Q: The target is a histidine kinase from a Flavobacteriaceae bacterium: MNLLSKLIEKSAKILSNPEQDFEKRLVNLCNLFHKKISYYDWVGFYFSNFENKTLELNAFAGSPTDHKVIPFGKGVCGEVAVKNKSSIIPDVSIHENYISCNINVKSEIVVPIFYNKLNIGQIDVDSFTFNAFTEEDMLFLEEISKMVSKELNKVKK

The starting minibinder is: QNLSFFDIYMVIIIVDYVNNGEVDESELSKLKKFFAKFNGTSPDDISDEDLKKFAEKALDFIKKLQQ

Folding the sequences together gives this model.
């Protein structure tokens, strides 16, 4: 079983733990990925505030960021919020709509979290390595996002 | 129409209600309280038909924000 397959199993256990608040479960996921995947230099979960048209940081691992609130349409995260598609940015220095949160970030992947086809949030991962992310990372994060959405269904009650 | 602030949990209850009505009694009560506040009325005064219309309008508004 490869690293990402092992992390899927561990993520399921973390997300289903009824003894921890949902936000703490997301923090534990961020810490797991940040620690186990060497090129995941920052990992965060944002959820949409549709009244304010913003993405709001819920959980993260890595260096603190000033981008706790990101307007729709701004930066890679803001683009994903309106385009409803995962985005891999191999080199942030040439991306026109990039919001610099850390000078050392070289590449980024953003994956939306869908609840019944509604884009309600996203997983954002930054790397200090150019071209760090592949389709394998995208599929992994998309599976994580589906698991998060299923757990949201259970905890809304 | 402007929707007041609501958290992500209210959004997903609205989605479940509109798509297939899969909400329990607690969630249905939350929906009625939420929309009654905007209409200046009691939750008990909202018909099932009106509640569905309110929820559909709210979801349509949210979807338009993602264009």

A: Every structure and binding outcome here is computed rather than measured.

Q: What does I8K/Q67A do to the binder?

A: The modelled interaction holds steady, so the starting design remains the incumbent. In helix 1, I8 rests against target I120, whereas K8 reaches target F22, F47 and L152, forms a salt bridge with E23 and hydrogen-bonds to N58. The cost of partly burying a charge may offset those gains. A67 loses a glancing contact with target V82.

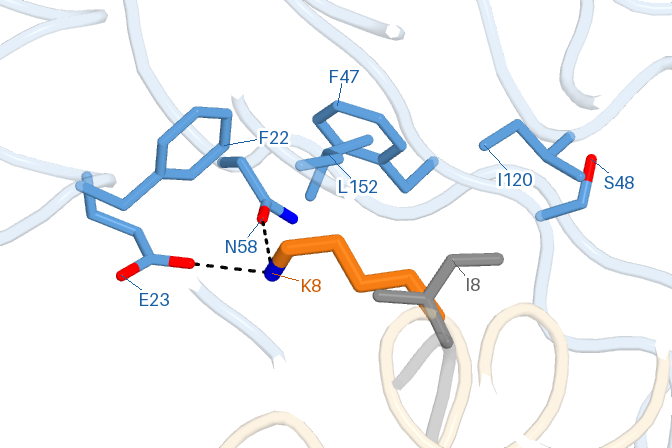
I8K near target F22, E23 and N58, with the old side chain gray, the new one orange and target residues blue. The close-ups each come from a single predicted structure, whose polar contacts are dashed; the description keeps to bonds found in a majority of the models.

Q: How about I8V/L65M?

A: Predicted strength is about the same, and neither is kept. V8 trades target I120 for F47, while M65 in helix 3 meets target F50 and K53 as leucine does. Both substitutions preserve hydrophobic character, which may explain the tolerance.

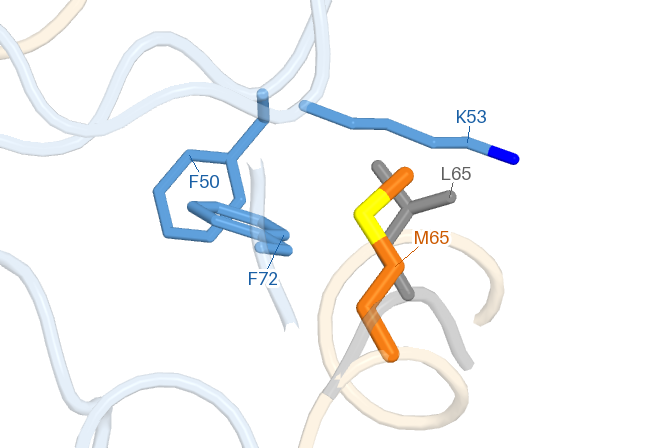
L65M beside target F50, K53 and F72.

Q: And D16L/L65Q?

A: This weakens the modelled interaction. The incumbent's D16, in helix 1, hydrogen-bonds to target Y115, N116 and N153 and pairs with K156. Leucine can do neither, and Q65 puts a polar group where leucine meets target F50. The variant cannot be placed reliably, so these explanations are tentative.

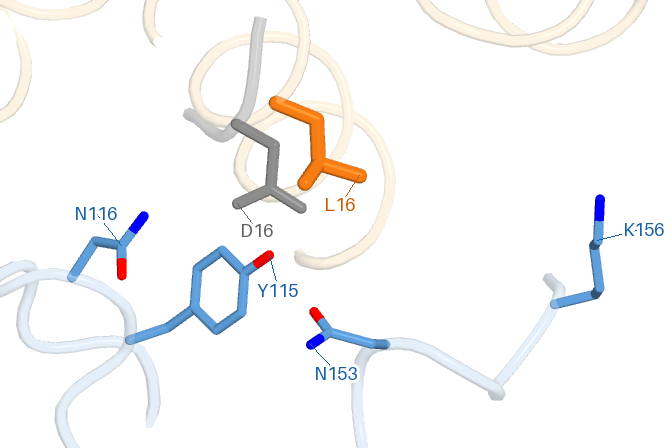
D16L with target Y115, N116, N153 and K156.

Q: What happens with D24T/I62M?

A: The modelled interaction gets stronger, making this the incumbent. T24, in a loop, gives up a faint contact with target K157. M62 keeps isoleucine's partners, target F50 and L118, while binder I8, D16 and L65 gain packing against target F47, K156 and F72 respectively. Flexible methionine may let the helices settle better, though either substitution could be responsible.

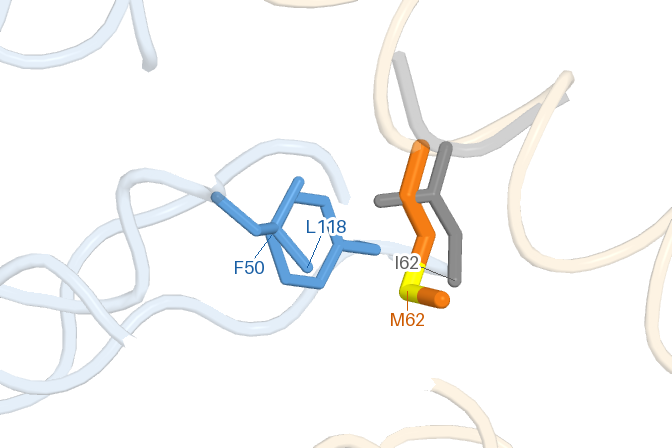
I62M against target F50 and L118.

Q: What about F6Y/I13Y, both in helix 1?

A: The predicted interaction weakens, so both are dropped. Y6 lies against target N49 just as phenylalanine does. I13 only grazes target K156, whereas Y13 contacts K156 and K157 and hydrogen-bonds to the latter's backbone. Binder D16 loses its packing on K156, but the contacts do not clearly explain the decline.

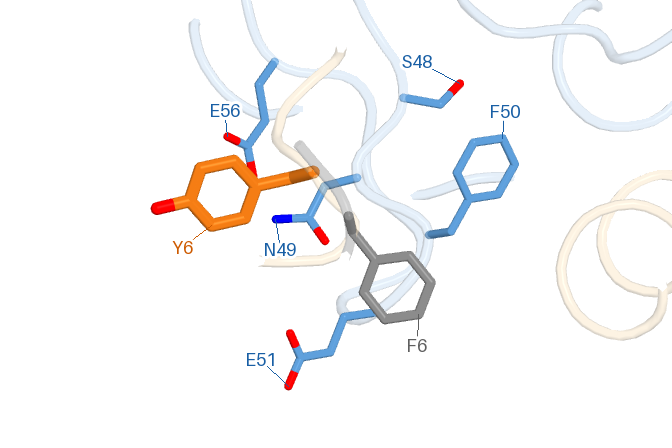
F6Y near target N49, F50 and E51.

Q: How does F6W/Q66M fare?

A: Its modelled interaction is weaker than the incumbent's. W6 loses contact with target N49. In helix 3, Q66 hydrogen-bonds to the backbone of target N119; methionine forfeits that bond while adding contacts with target F50, F72 and A81. Extra packing may not repay a lost polar anchor, although W6 could also contribute.

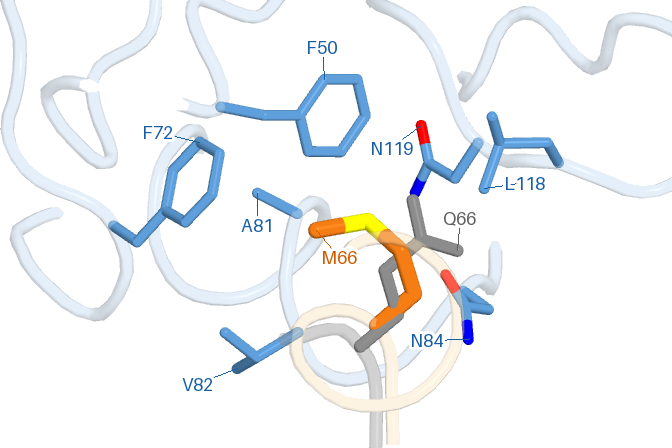
Q66M among target F50, F72, A81 and N119.

Q: And V15D/Q66H?

A: The interaction is predicted to be far weaker, with no dependable placement of the binder. The incumbent's V15 nestles against target Y115, N116 and L118, where burying an aspartate would probably be costly. Histidine may also fail to reproduce Q66's hydrogen bond to target N119.

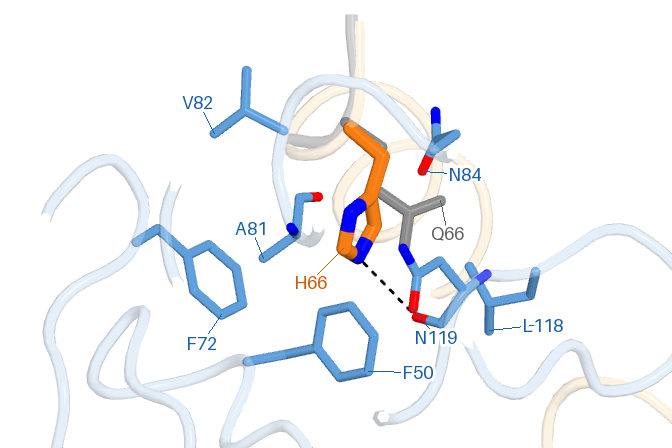
Q66H near target N84, L118 and N119.

Q: What comes of E27D/L65A?

A: Little changes in modelled strength, and the incumbent stays. In helix 2, the shorter D27 loses the salt bridge to target K156. A65 keeps target K53 but lets go of F50 and F72. Binder Q66 picks up F50, perhaps compensating, though its backbone bond to target N84 disappears.

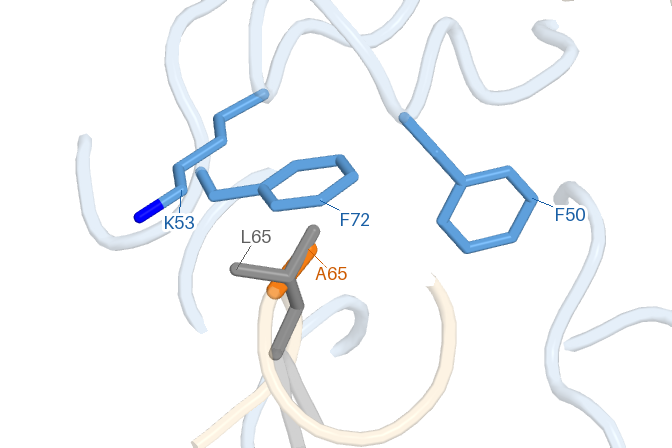
L65A facing target F50, K53 and F72.

Q: What about V11Y/N19L?

A: The predicted interaction is level, so neither carries forward. Y11 retains valine's contact with target F50 and adds a hydrogen bond to its backbone, while position 19 still only brushes target N116. Binder L3 gains contacts as I8 and D16 lose some, possibly an even trade.

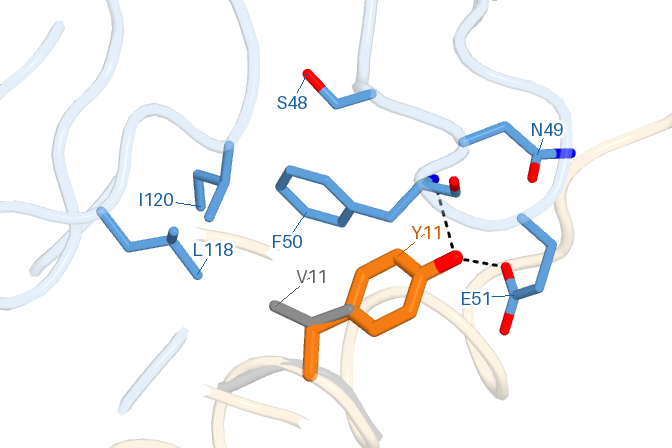
V11Y beside target N49, F50 and E51.

Q: And I12L/F38K?

A: This pair strengthens the modelled interaction and enters the incumbent. L12 occupies the same patch as isoleucine, against target Y115, L152 and K156. In helix 2, F38 has no stable target partner, whereas K38 forms a salt bridge with target E51. Both charge pairing and leucine's shape could help.

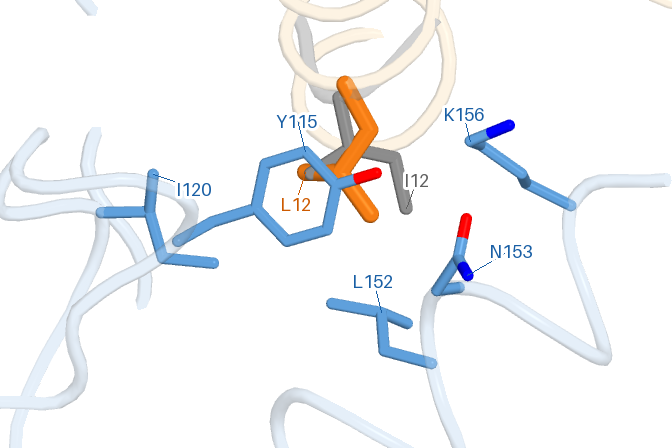
I12L among target Y115, L152 and K156.

Q: What does D7A/I13A do?

A: It leaves predicted strength essentially unchanged and is not adopted. Position 7 has no lasting target contact either way, and position 13 merely skims target K156, so these side chains seem to contribute little here.

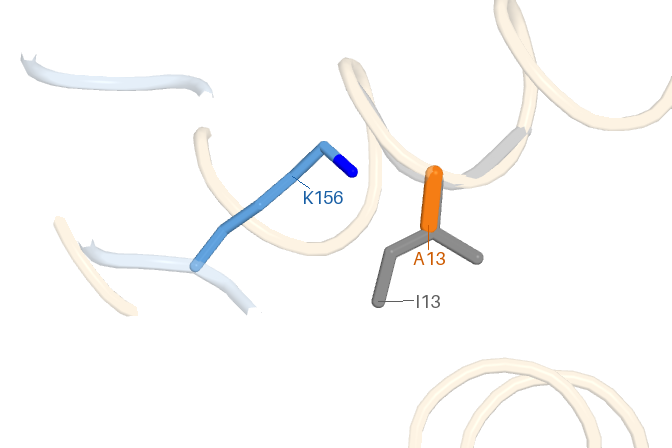
I13A next to target K156.

Q: How about L12I/E27D?

A: The modelled interaction gets weaker. I12 touches the same target residues as leucine, while D27 again loses the bridge to target K156. Since E27D is tolerated alongside L65A, the result suggests a preference for leucine at 12, though the backgrounds differ.

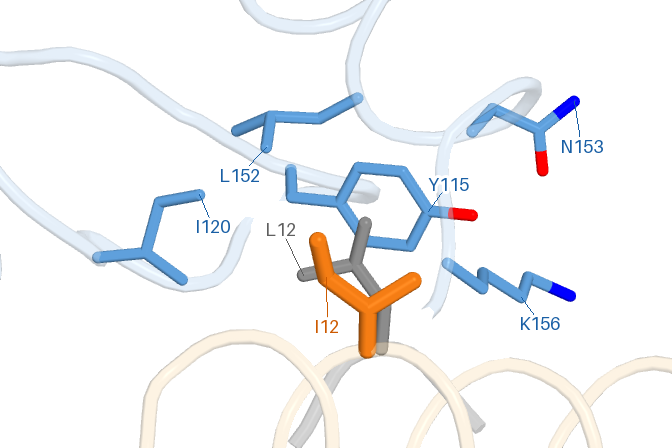
L12I against target Y115, L152 and K156.

Q: And N19Q/K38N?

A: A weaker interaction is predicted, so the incumbent stands. Position 19 stays at the fringe of target N116, but neutral N38 loses the salt bridge to target E51. That fits a useful role for K38's charge without isolating it.

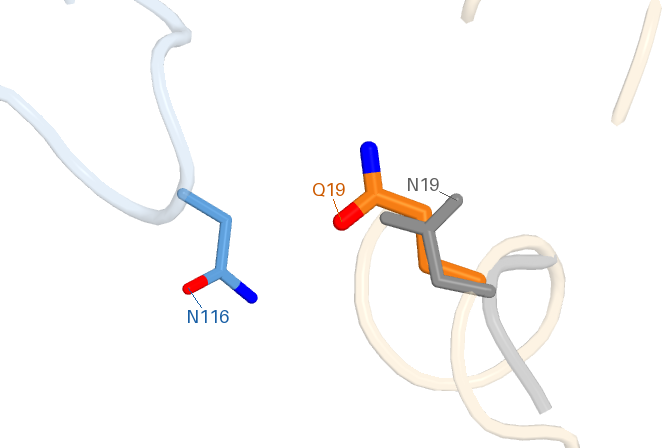
N19Q beside target N116.

Q: What happens with F5M/K63Q?

A: Modelled strength stays about level, and neither is retained. The incumbent's F5 lacks a consistent target contact, whereas M5 reaches target F22 and F47, and binder N2 gains a hydrogen bond to target E23. Position 63 still hardly meets target L118. Why the added contacts bring no gain is unclear.

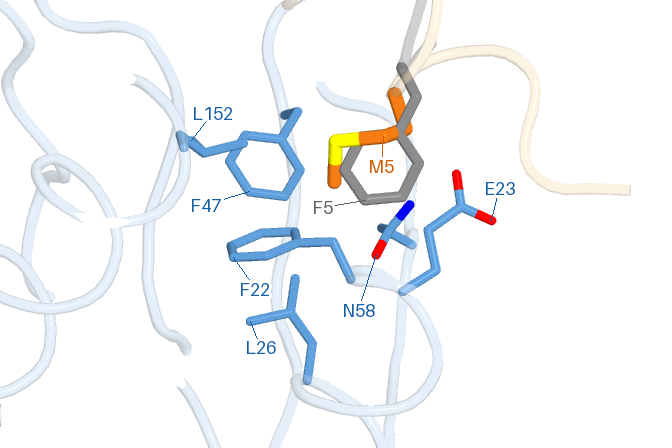
F5M near target F22, E23 and F47.

Q: What about K30A/Q66D?

A: Together they weaken the predicted interaction. A30 loses only a marginal contact with target K156. D66 loses glutamine's hydrogen bonds to target N84 and N119 and just grazes V82. A shorter, charged side chain probably suits this site poorly, though K30A may share the blame.

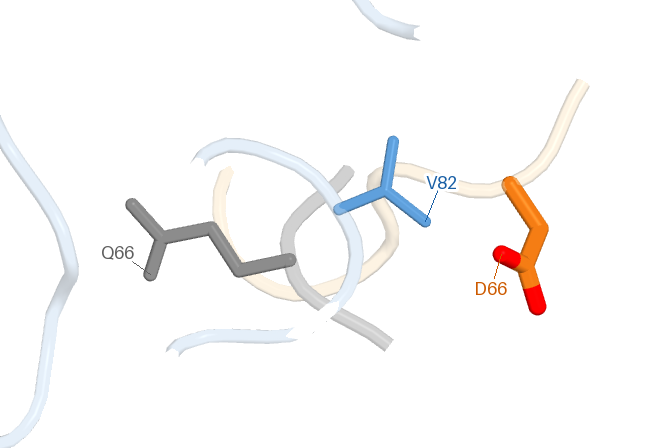
Q66D near target V82, with the old binder overlaid on the new pose.

Q: And D7Q/L65I?

A: There is no appreciable change in the modelled interaction, so the incumbent remains. Q7 gains a hydrogen bond to target N49, and I65 preserves leucine's contacts with target F50, K53 and F72. A hydrogen bond that competes with water may add little.

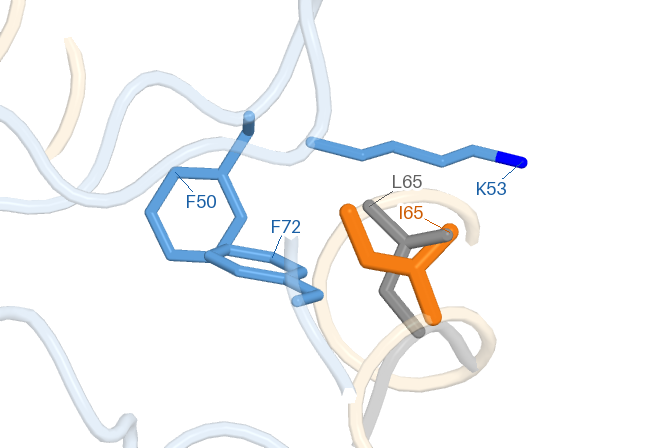
L65I against target F50, K53 and F72.

Q: How does F5M/D7R fare?

A: The modelled interaction grows stronger, and both join the incumbent. Neither old side chain engages the target steadily. M5 now lies against target F22 and E23, while R7 contacts target N49 and forms a salt bridge with E56. Because F5M/K63Q makes no difference, the charge reversal is the likelier contributor, though it may need M5.

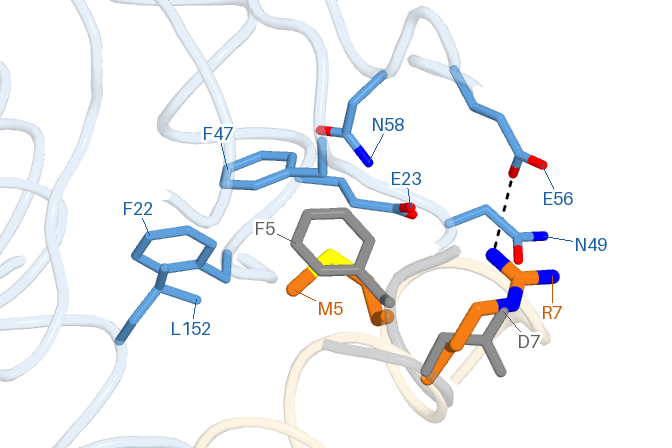
F5M/D7R with target F22, E23, N49 and E56.

Q: What about I13S/D16T?

A: Predicted strength is much the same, and neither is kept. S13 loses most of its contact with target K156. T16 gives up the salt bridge to K156 but still hydrogen-bonds to target Y115, and binder S4 gains a bond to target E23. Set beside D16L/L65Q, this suggests that hydrogen bonding matters more than charge at 16.

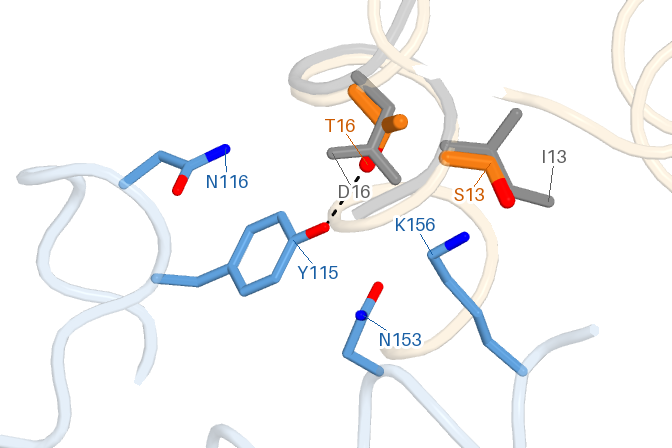
I13S/D16T near target Y115, N116, N153 and K156.

Q: Which design is best overall?

A: The one carrying F5M/D7R/I12L/D24T/F38K/I62M, whose modelled interaction is far stronger than the starting design's and whose interface is confidently predicted: QNLSMFRIYMVLIIVDYVNNGEVTESELSKLKKFFAKKNGTSPDDISDEDLKKFAEKALDFMKKLQQ

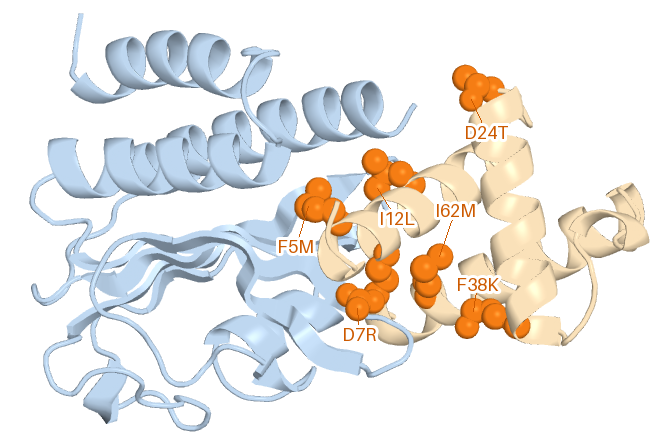
The final complex, with the target pale blue, the binder pale orange and side chains that differ from the start as orange spheres.

Q: What does this target want from a binder?

A: The predictions favor hydrophobic packing from helices 1 and 3. In helix 1, M5 meets target F22, I8 meets F47 and L152, V11 meets F50, and L12 and V15 meet Y115. In helix 3, F61, M62 and L65 gather around target F50, with position 65 tolerating several nonpolar side chains.

Around that core, they favor positive residues at binder positions 7 and 38, facing target E56 and E51, a hydrogen-bonding residue at 16 for target Y115, and glutamine at 66 for the backbone of target N119. Binder E27 pairs with target K156, though that bridge is not always needed.

They disfavor variants with a negative charge at 15, leucine at 16, a replacement for Q66, or larger aromatics at 6 and 13. These preferences are inferred from paired substitutions, and extra contacts alone often leave the predicted interaction no stronger.